The target is a nucleotidyltransferase from Acetobacteraceae.

Target sequence: MRGAFRFQDYLIHMRDAQADAVSFIGTMSREEFLQDRRTQQAVVMSLIIIGEAASKIINAWPEIKHTYPDIPWGAMRGMRNRIAHGYFAVDYGMVWDTVRDALPALGQQLDLLLKEIQRP

Starting minibinder sequence: SKEELLRRIRELLEEIVAAGELPEEEAEELYEVFADVIESPTSAAVAMARYLIRAAGVSEEFKERLLRFLDEIVAEQ

Modelled complex:
């Protein structure tokens, strides 16, 4: 029971951060995003939260990769690791591409998973 | 087969590590990323894989080889 709440909590945090990243960009164009340091940093923080939650889930429930393979667990952790290690400058064009190309589908998959584990 | 694709990406990553361009830990991270795509090539998995390949501190030649392999995985599934 307690483990199920922690799993749900991590998923909810991940979903909230996913929605935040999408919302922070809002209706901005790519060019507007590339010039807006505040939004860039807010979106990067959301990506870090997503990856940290994914890392916690993988570590606690390693079978998740096989049970829900449509969610890119390893890629989300890898993304957080690249950003957090800060060795190379963050490419905000690629951040934009990630939010636009990956996050909407991620949100749909997280919603499906949350519905499945919250059913009585 | 998925096993063959995993073997091929493992070999490529080992080549990059042997060339001194990628630490073993980062190679394992990329291996997991490719494993995600091989298991399920969703738009999210592919987009994140492209990000991570481009963020890797490896030569453009190795980046192109990794990106071509990613495209091959997607086309085959």

None of these binders has been made or assayed, so every structure and binding effect described here is a prediction.

Round 1 makes the binder mutations V33H and S40A, and the modelled interface deteriorates sharply from that of the starting design, the initial reference. The variant cannot be placed reliably on the target. In the reference, V33 in helix 2 rests against target A75, while S40 in the following loop lies against target P69 and D70 and hydrogen-bonds to D70. Histidine may be too bulky for the first spot and alanine lacks the hydroxyl for the second, but their effects cannot be separated.

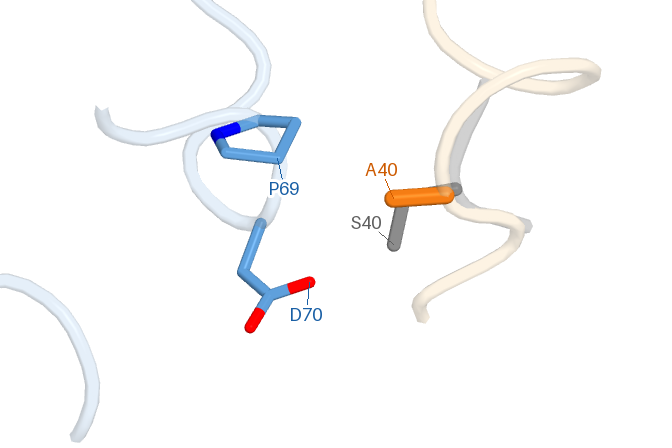
Binder mutation S40A beside target P69 and D70, with the old side chain gray, the new one orange and the target's residues blue. In every panel, a dashed line is a polar contact in that particular model; the text follows the consensus of the predictions, so the two can differ.

Round 2 tries E32Y with D36F in binder helix 2, for a large predicted loss and no dependable binding geometry. In the reference, E32 forms salt bridges with target K65 and R77, and D36 touches target P72 and hydrogen-bonds to the backbone of G74 and A75. These aromatic replacements carry no negative charge, so they probably cannot reproduce that polar anchoring.

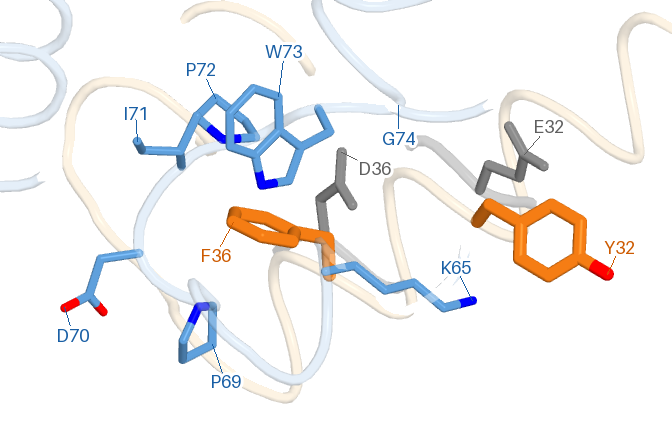
Binder mutations D36F and E32Y near target K65, P72, W73 and G74.

With D36S and A44I in round 3, the binder is much less likely to bind, by the model, which finds no convincing placement for it. Serine may be too short to reach the target backbone as D36 does. Binder A44, in helix 3, fits against target P72 and A102, where a branched isoleucine could crowd the two surfaces apart. Either mutation might be responsible.

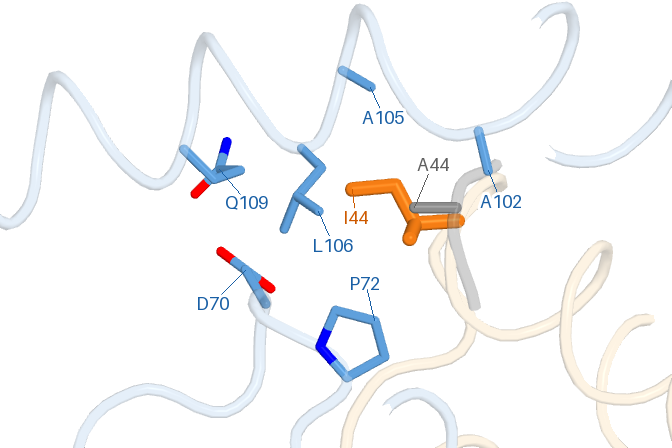
Binder mutation A44I among target P72, A102, A105 and L106.

Round 4 combines E29P and L52K, and the predicted loss is again large, with the complex left uncertain. Binder E29 hydrogen-bonds to target N81 and pairs with R82 in the reference; proline can do neither and tends to disrupt a helix. Binder L52, in helix 3, covers target A75, G78, M79 and R82. A lysine there would put positive charge on a largely nonpolar patch next to an arginine, which is plausibly a second penalty.

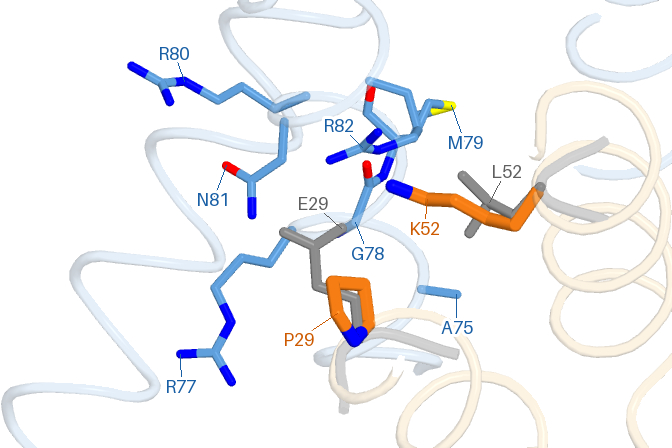
Binder mutations L52K and E29P, laid onto the earlier design's pose, near target A75, G78, M79, N81 and R82.

Round 5 introduces L52D and A55F in binder helix 3. The modelled interface deteriorates badly, and no trustworthy arrangement emerges. Aspartate might seem a partner for target R82, but it would also be partly buried against A75, G78 and M79, which could be costly for a charged group. Binder A55 only grazes target M94 in the reference, and that does not guarantee room for a phenyl ring.

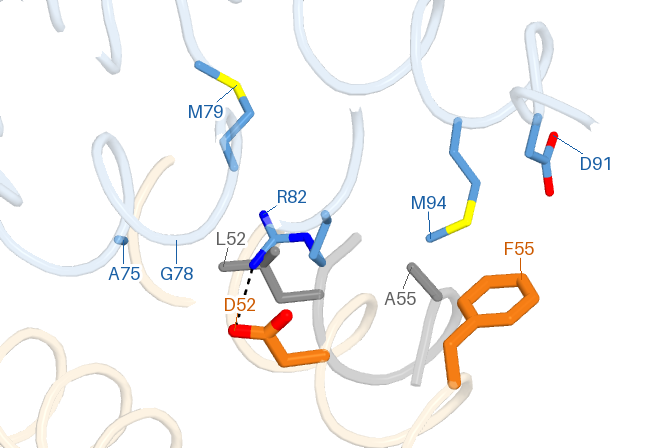
Binder mutations L52D and A55F near target G78, M79, R82 and M94.

Round 6 makes the single mutation M48F and brings a predicted gain. In binder helix 3, the methionine touches target A75, M76 and A102. Phenylalanine keeps those neighbors and also reaches P72, M79 and T98, suggesting that its rigid ring fills this mostly hydrophobic pocket more completely. Elsewhere, binder R54 gains a salt bridge with target D97, while binder D36 loses contact with target P72. The variant becomes the reference.

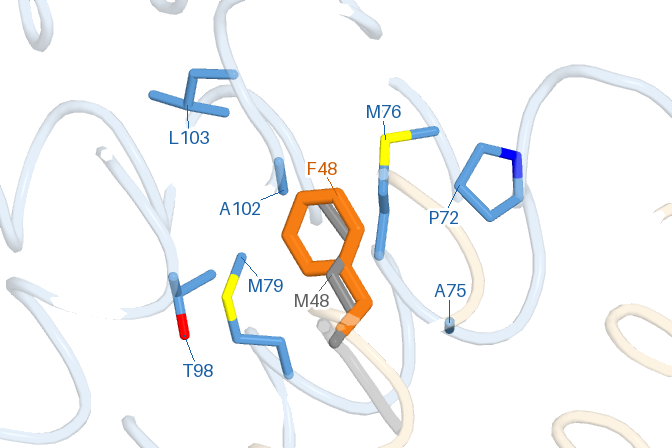
Binder mutation M48F among target P72, A75, M76, M79, T98 and A102.

A55Y, in round 7, leaves the binder far less likely to bind, by the model. Where alanine hardly meets target M94, tyrosine lies against D91 and M94, and a hydrogen bond involving backbone forms with target R82. Binder L52 gains a similar bond to R82, and D36 touches target P72 again. However, binder E26 loses its salt bridge to R82, E29 leaves target G78, and Y51 leaves target V95. The ring may disturb how the helices sit, although the contacts alone do not explain so large a loss.

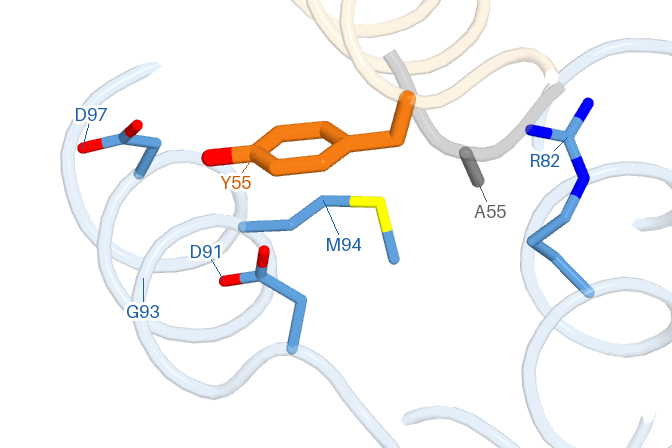
Binder mutation A55Y beside target R82, D91 and M94.

Round 8 pairs E29A with F48W, at a heavy predicted cost and without a credible complex. Alanine gives up the side chain with which binder E29 touches target G78 and hydrogen-bonds to N81. Tryptophan may exceed the space that binder F48 occupies between target M76, M79 and A102, though this pairing cannot establish the pocket's size limit.

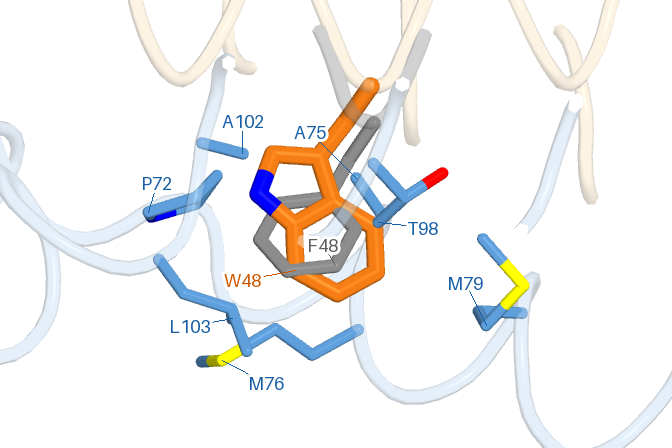
Binder mutation F48W among target P72, M76, M79, T98 and A102.

Round 9 tests F48A alone, and the modelled interface deteriorates so far that the binder has no reliable position. A methyl group cannot span the target pocket from P72 and A75 to M79, T98 and A102. With phenylalanine ahead of methionine and alanine far behind, filling this pocket appears central to predicted binding.

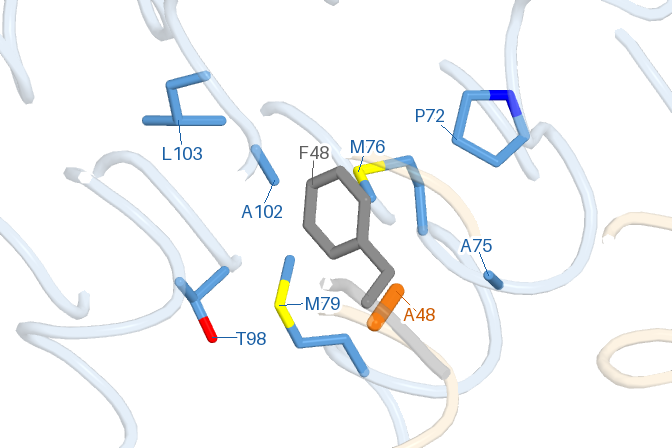
Binder mutation F48A among target P72, A75, M76, M79, T98 and A102.

In round 10, Y51F and L52N are made together in binder helix 3, and the modelled interface improves. Y51 touches target M79, M94 and V95; F51 keeps M79 and M94 and exchanges V95 for I83 and V90, a greasy setting that plausibly suits a ring without a hydroxyl. N52 trades most of leucine's nonpolar contact for hydrogen bonds to the backbone of target A75 and M79, while staying against G78. Its neutral amide may fit where lysine and aspartate would bury a charge.

Binder D36 also regains target P72 and A55 meets target R82, while binder E26 loses its salt bridge to R82 and S40 leaves target P69. Neither mutation can be credited alone, and both join F48 in the reference.

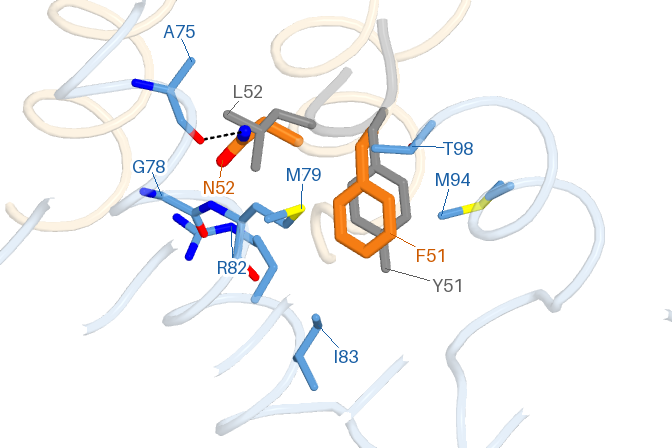
Binder mutations Y51F and L52N near target A75, G78, M79, I83 and M94.

Round 11 makes F51H, for a predicted loss. Histidine stays against target M79 and M94 and adds a hydrogen bond to T98, but no longer reaches I83 or V90. Binder A55 picks up a contact with target M94. The new hydrogen bond apparently does not repay the hydrophobic contact given up by a smaller, more polar ring.

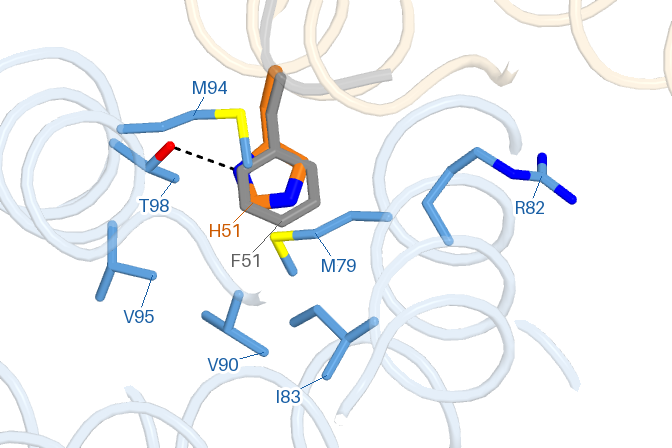
Binder mutation F51H among target M79, I83, V90, M94 and T98.

Round 12 places E29W and D36M in binder helix 2, and the modelled interface deteriorates greatly. W29 leans on target N81 but loses the glutamate's hydrogen bond to it and the salt bridge with R82. M36 spreads over target K65, P72, W73 and G74, without aspartate's hydrogen bonds to the G74 and A75 backbone. Even though binder E26 recovers its salt bridge with target R82, broader nonpolar contact seems a poor substitute for these directed interactions.

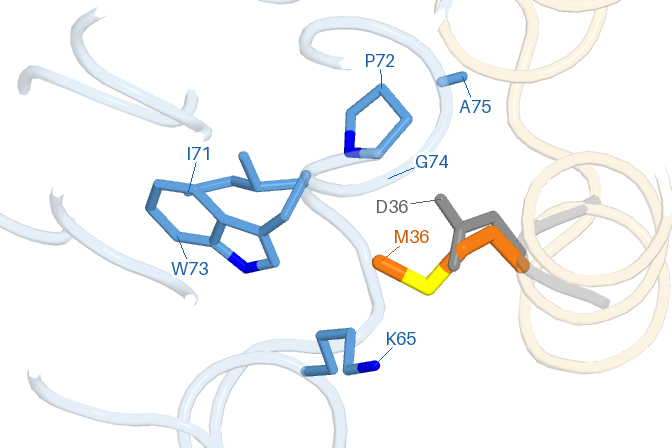
Binder mutation D36M beside target K65, P72, W73, G74 and A75.

F51G and A55V, in round 13, produce a large predicted loss. Without a side chain, binder position 51 only skims target M79, M94 and T98, and glycine may also weaken helix 3. V55 adds target M94 to alanine's contact with R82. Small gains appear at binder E26, E32 and S40, but F48 loses target P72. The vacated space at position 51 is the likelier cause, though valine is not tested separately.

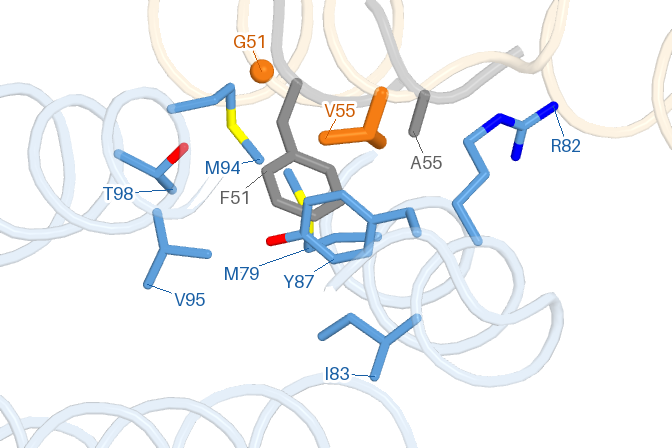
Binder mutations F51G and A55V near target M79, R82, I83 and M94.

Round 14 tries F51Y with N52K, and the binder is much less likely to bind, by the model, with its placement unresolved. The reference has F51 against target M79, I83, V90 and M94, and N52 hydrogen-bonded to the target backbone. Tyrosine at 51 is compatible with a well-defined complex in earlier references, so suspicion falls mainly on lysine, whose long, charged side chain is also present in round 4.

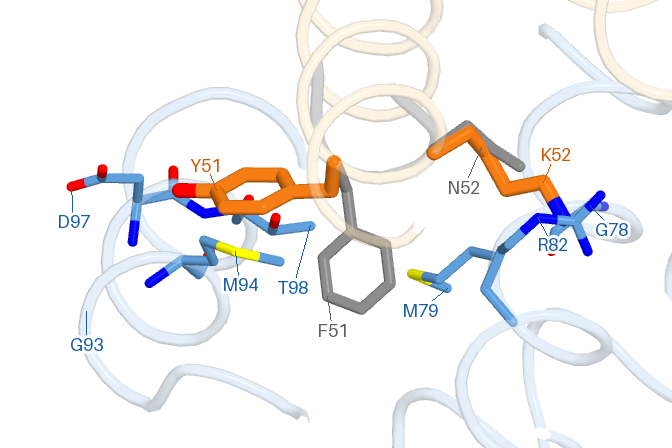
Binder mutations F51Y and N52K, laid onto the earlier design's pose, near target G78, M79, R82 and M94.

Round 15 makes F51A on its own, and the predicted loss is large. Alanine retains target M79 but lets go of I83, V90 and M94, and binder A45 loses its contact with target P72. Because alanine favors helices, the result points to missing hydrophobic bulk, which would also be enough to account for round 13.

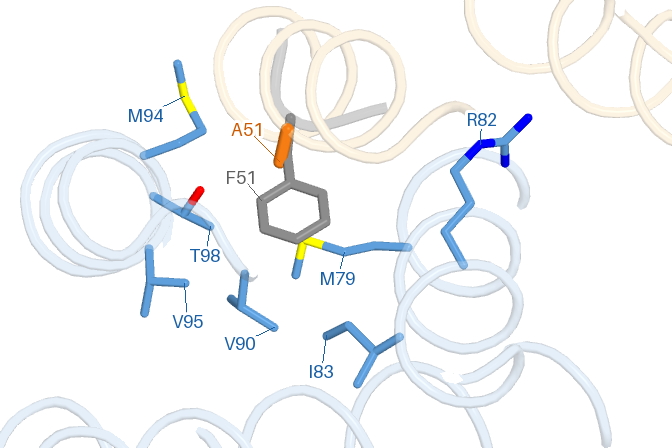
Binder mutation F51A among target M79, I83, V90 and M94.

With A49I and R54Q in round 16, the modelled interface is about as good as before, and the reference stays. Binder position 49, in helix 3, only brushes target A75 with either side chain. Q54 keeps arginine's contact with target M94 but not its salt bridge to D97. Meanwhile, binder D36 takes over the salt bridge to target K65 from E32, losing its P72 contact and its hydrogen bond to the G74 backbone. Unless opposing effects cancel, positions 49 and 54 appear to have some latitude.

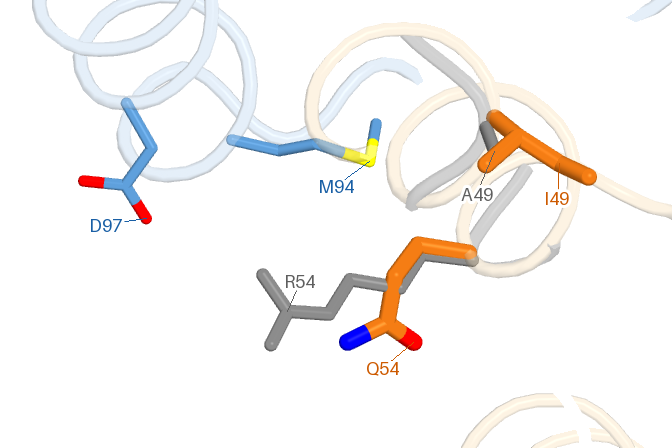
Binder mutations R54Q and A49I, with target M94 and D97.

Round 17 combines D36L and F51M, and the modelled interface deteriorates steeply. Leucine still touches target P72, but its side chain cannot hydrogen-bond to the G74 and A75 backbone. Methionine holds target M79 and M94 without reaching I83 or V90. Binder A45 and F48 also lose target P72 and L106, respectively. New links, including binder E29 to target R77 and binder N52 to target R82, evidently fail to offset the weakening of both sites.

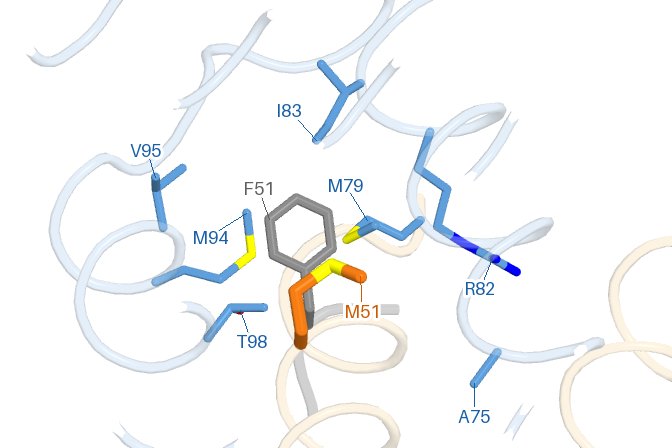
Binder mutation F51M among target M79, I83, M94 and T98.

Round 18 introduces A47G and A56F, and the binder is more likely to bind, by the model. In helix 3, A47 rests on target D101 and A102, whereas glycine makes only glancing contact with T98 and A102. In the loop after that helix, F56 lies against target R82, which alanine scarcely reaches; an aromatic face is a good partner for an arginine side chain.

Binder A44 now touches target L106, F48 reaches target L103, and E26 regains its salt bridge with R82. Removing the methyl at 47 may let the helix settle closer, but the gain belongs to the pair. Both mutations enter the reference.

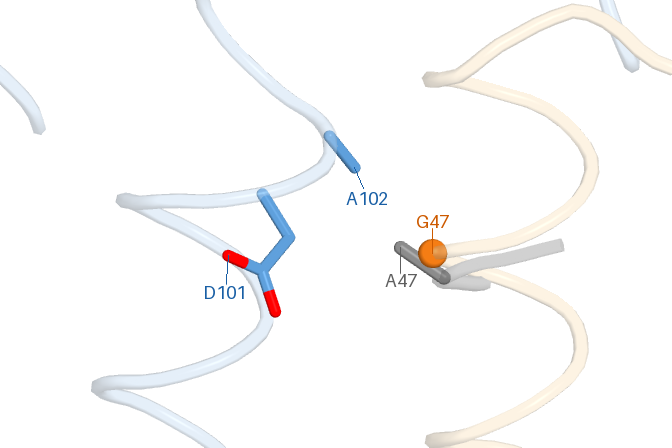
Binder mutation A47G beside target D101 and A102.

Round 19 makes F51Q and N52L, resulting in a predicted loss. Glutamine keeps target M94 but turns from M79 and I83 toward D97 and T98. Leucine covers target A75, G78, M79 and R82 again, at the expense of asparagine's hydrogen bonds to the backbone. In the binder's loop, S40 moves from target D70 to P69, and T42 hydrogen-bonds to the D70 backbone. The result resembles that of the polar histidine at 51, but the share owed to leucine is unknown.

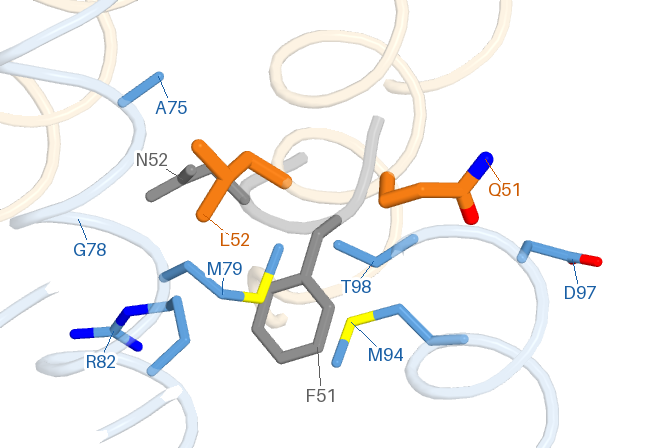
Binder mutations F51Q and N52L near target A75, G78, M79, M94, D97 and T98.

The best design overall is the round 18 reference, carrying A47G, M48F, Y51F, L52N and A56F. Its interface is modelled with confidence and represents a large predicted gain over the start.

Final sequence: SKEELLRRIRELLEEIVAAGELPEEEAEELYEVFADVIESPTSAAVGFARFNIRAFGVSEEFKERLLRFLDEIVAEQ

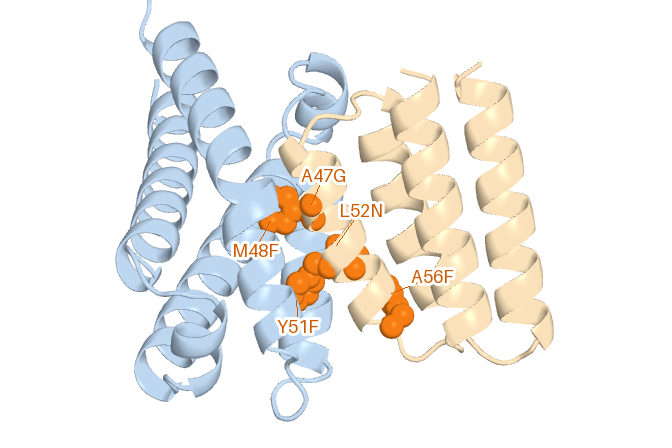
The whole final complex, with the target pale blue, the binder pale orange and the side chains that differ from the start as orange spheres.

For this target, the predictions favor a hydrophobic core supplied by binder helix 3. Phenylalanine at 48 fills the pocket around target M76, M79, A102 and L103, and phenylalanine at 51 covers target M79, I83 and M94. These positions have the clearest support from single mutations: alanine at either brings a large predicted loss, and histidine at 51 also falls short. Beside them, the predictions favor a neutral asparagine at 52 bonding to the target backbone, glycine at 47 and phenylalanine at 56 against target R82, although each gain comes as part of a pair.

Around that core, the predictions favor acidic residues in binder helix 2: E26 and E29 facing target R82, E32 facing K65 and R77, and D36 meeting the backbone of G74 and A75. Every variant that replaces E29, E32 or D36 fares far worse in the model, always with a second mutation present. Similar paired evidence supports keeping binder V33, S40 and a small A44. The changes to avoid are charge at 52, a large ring at 55, possibly tryptophan at 48, and hydrophobic replacements for the acidic anchors. Binder positions 49 and 54 look the most open to variation.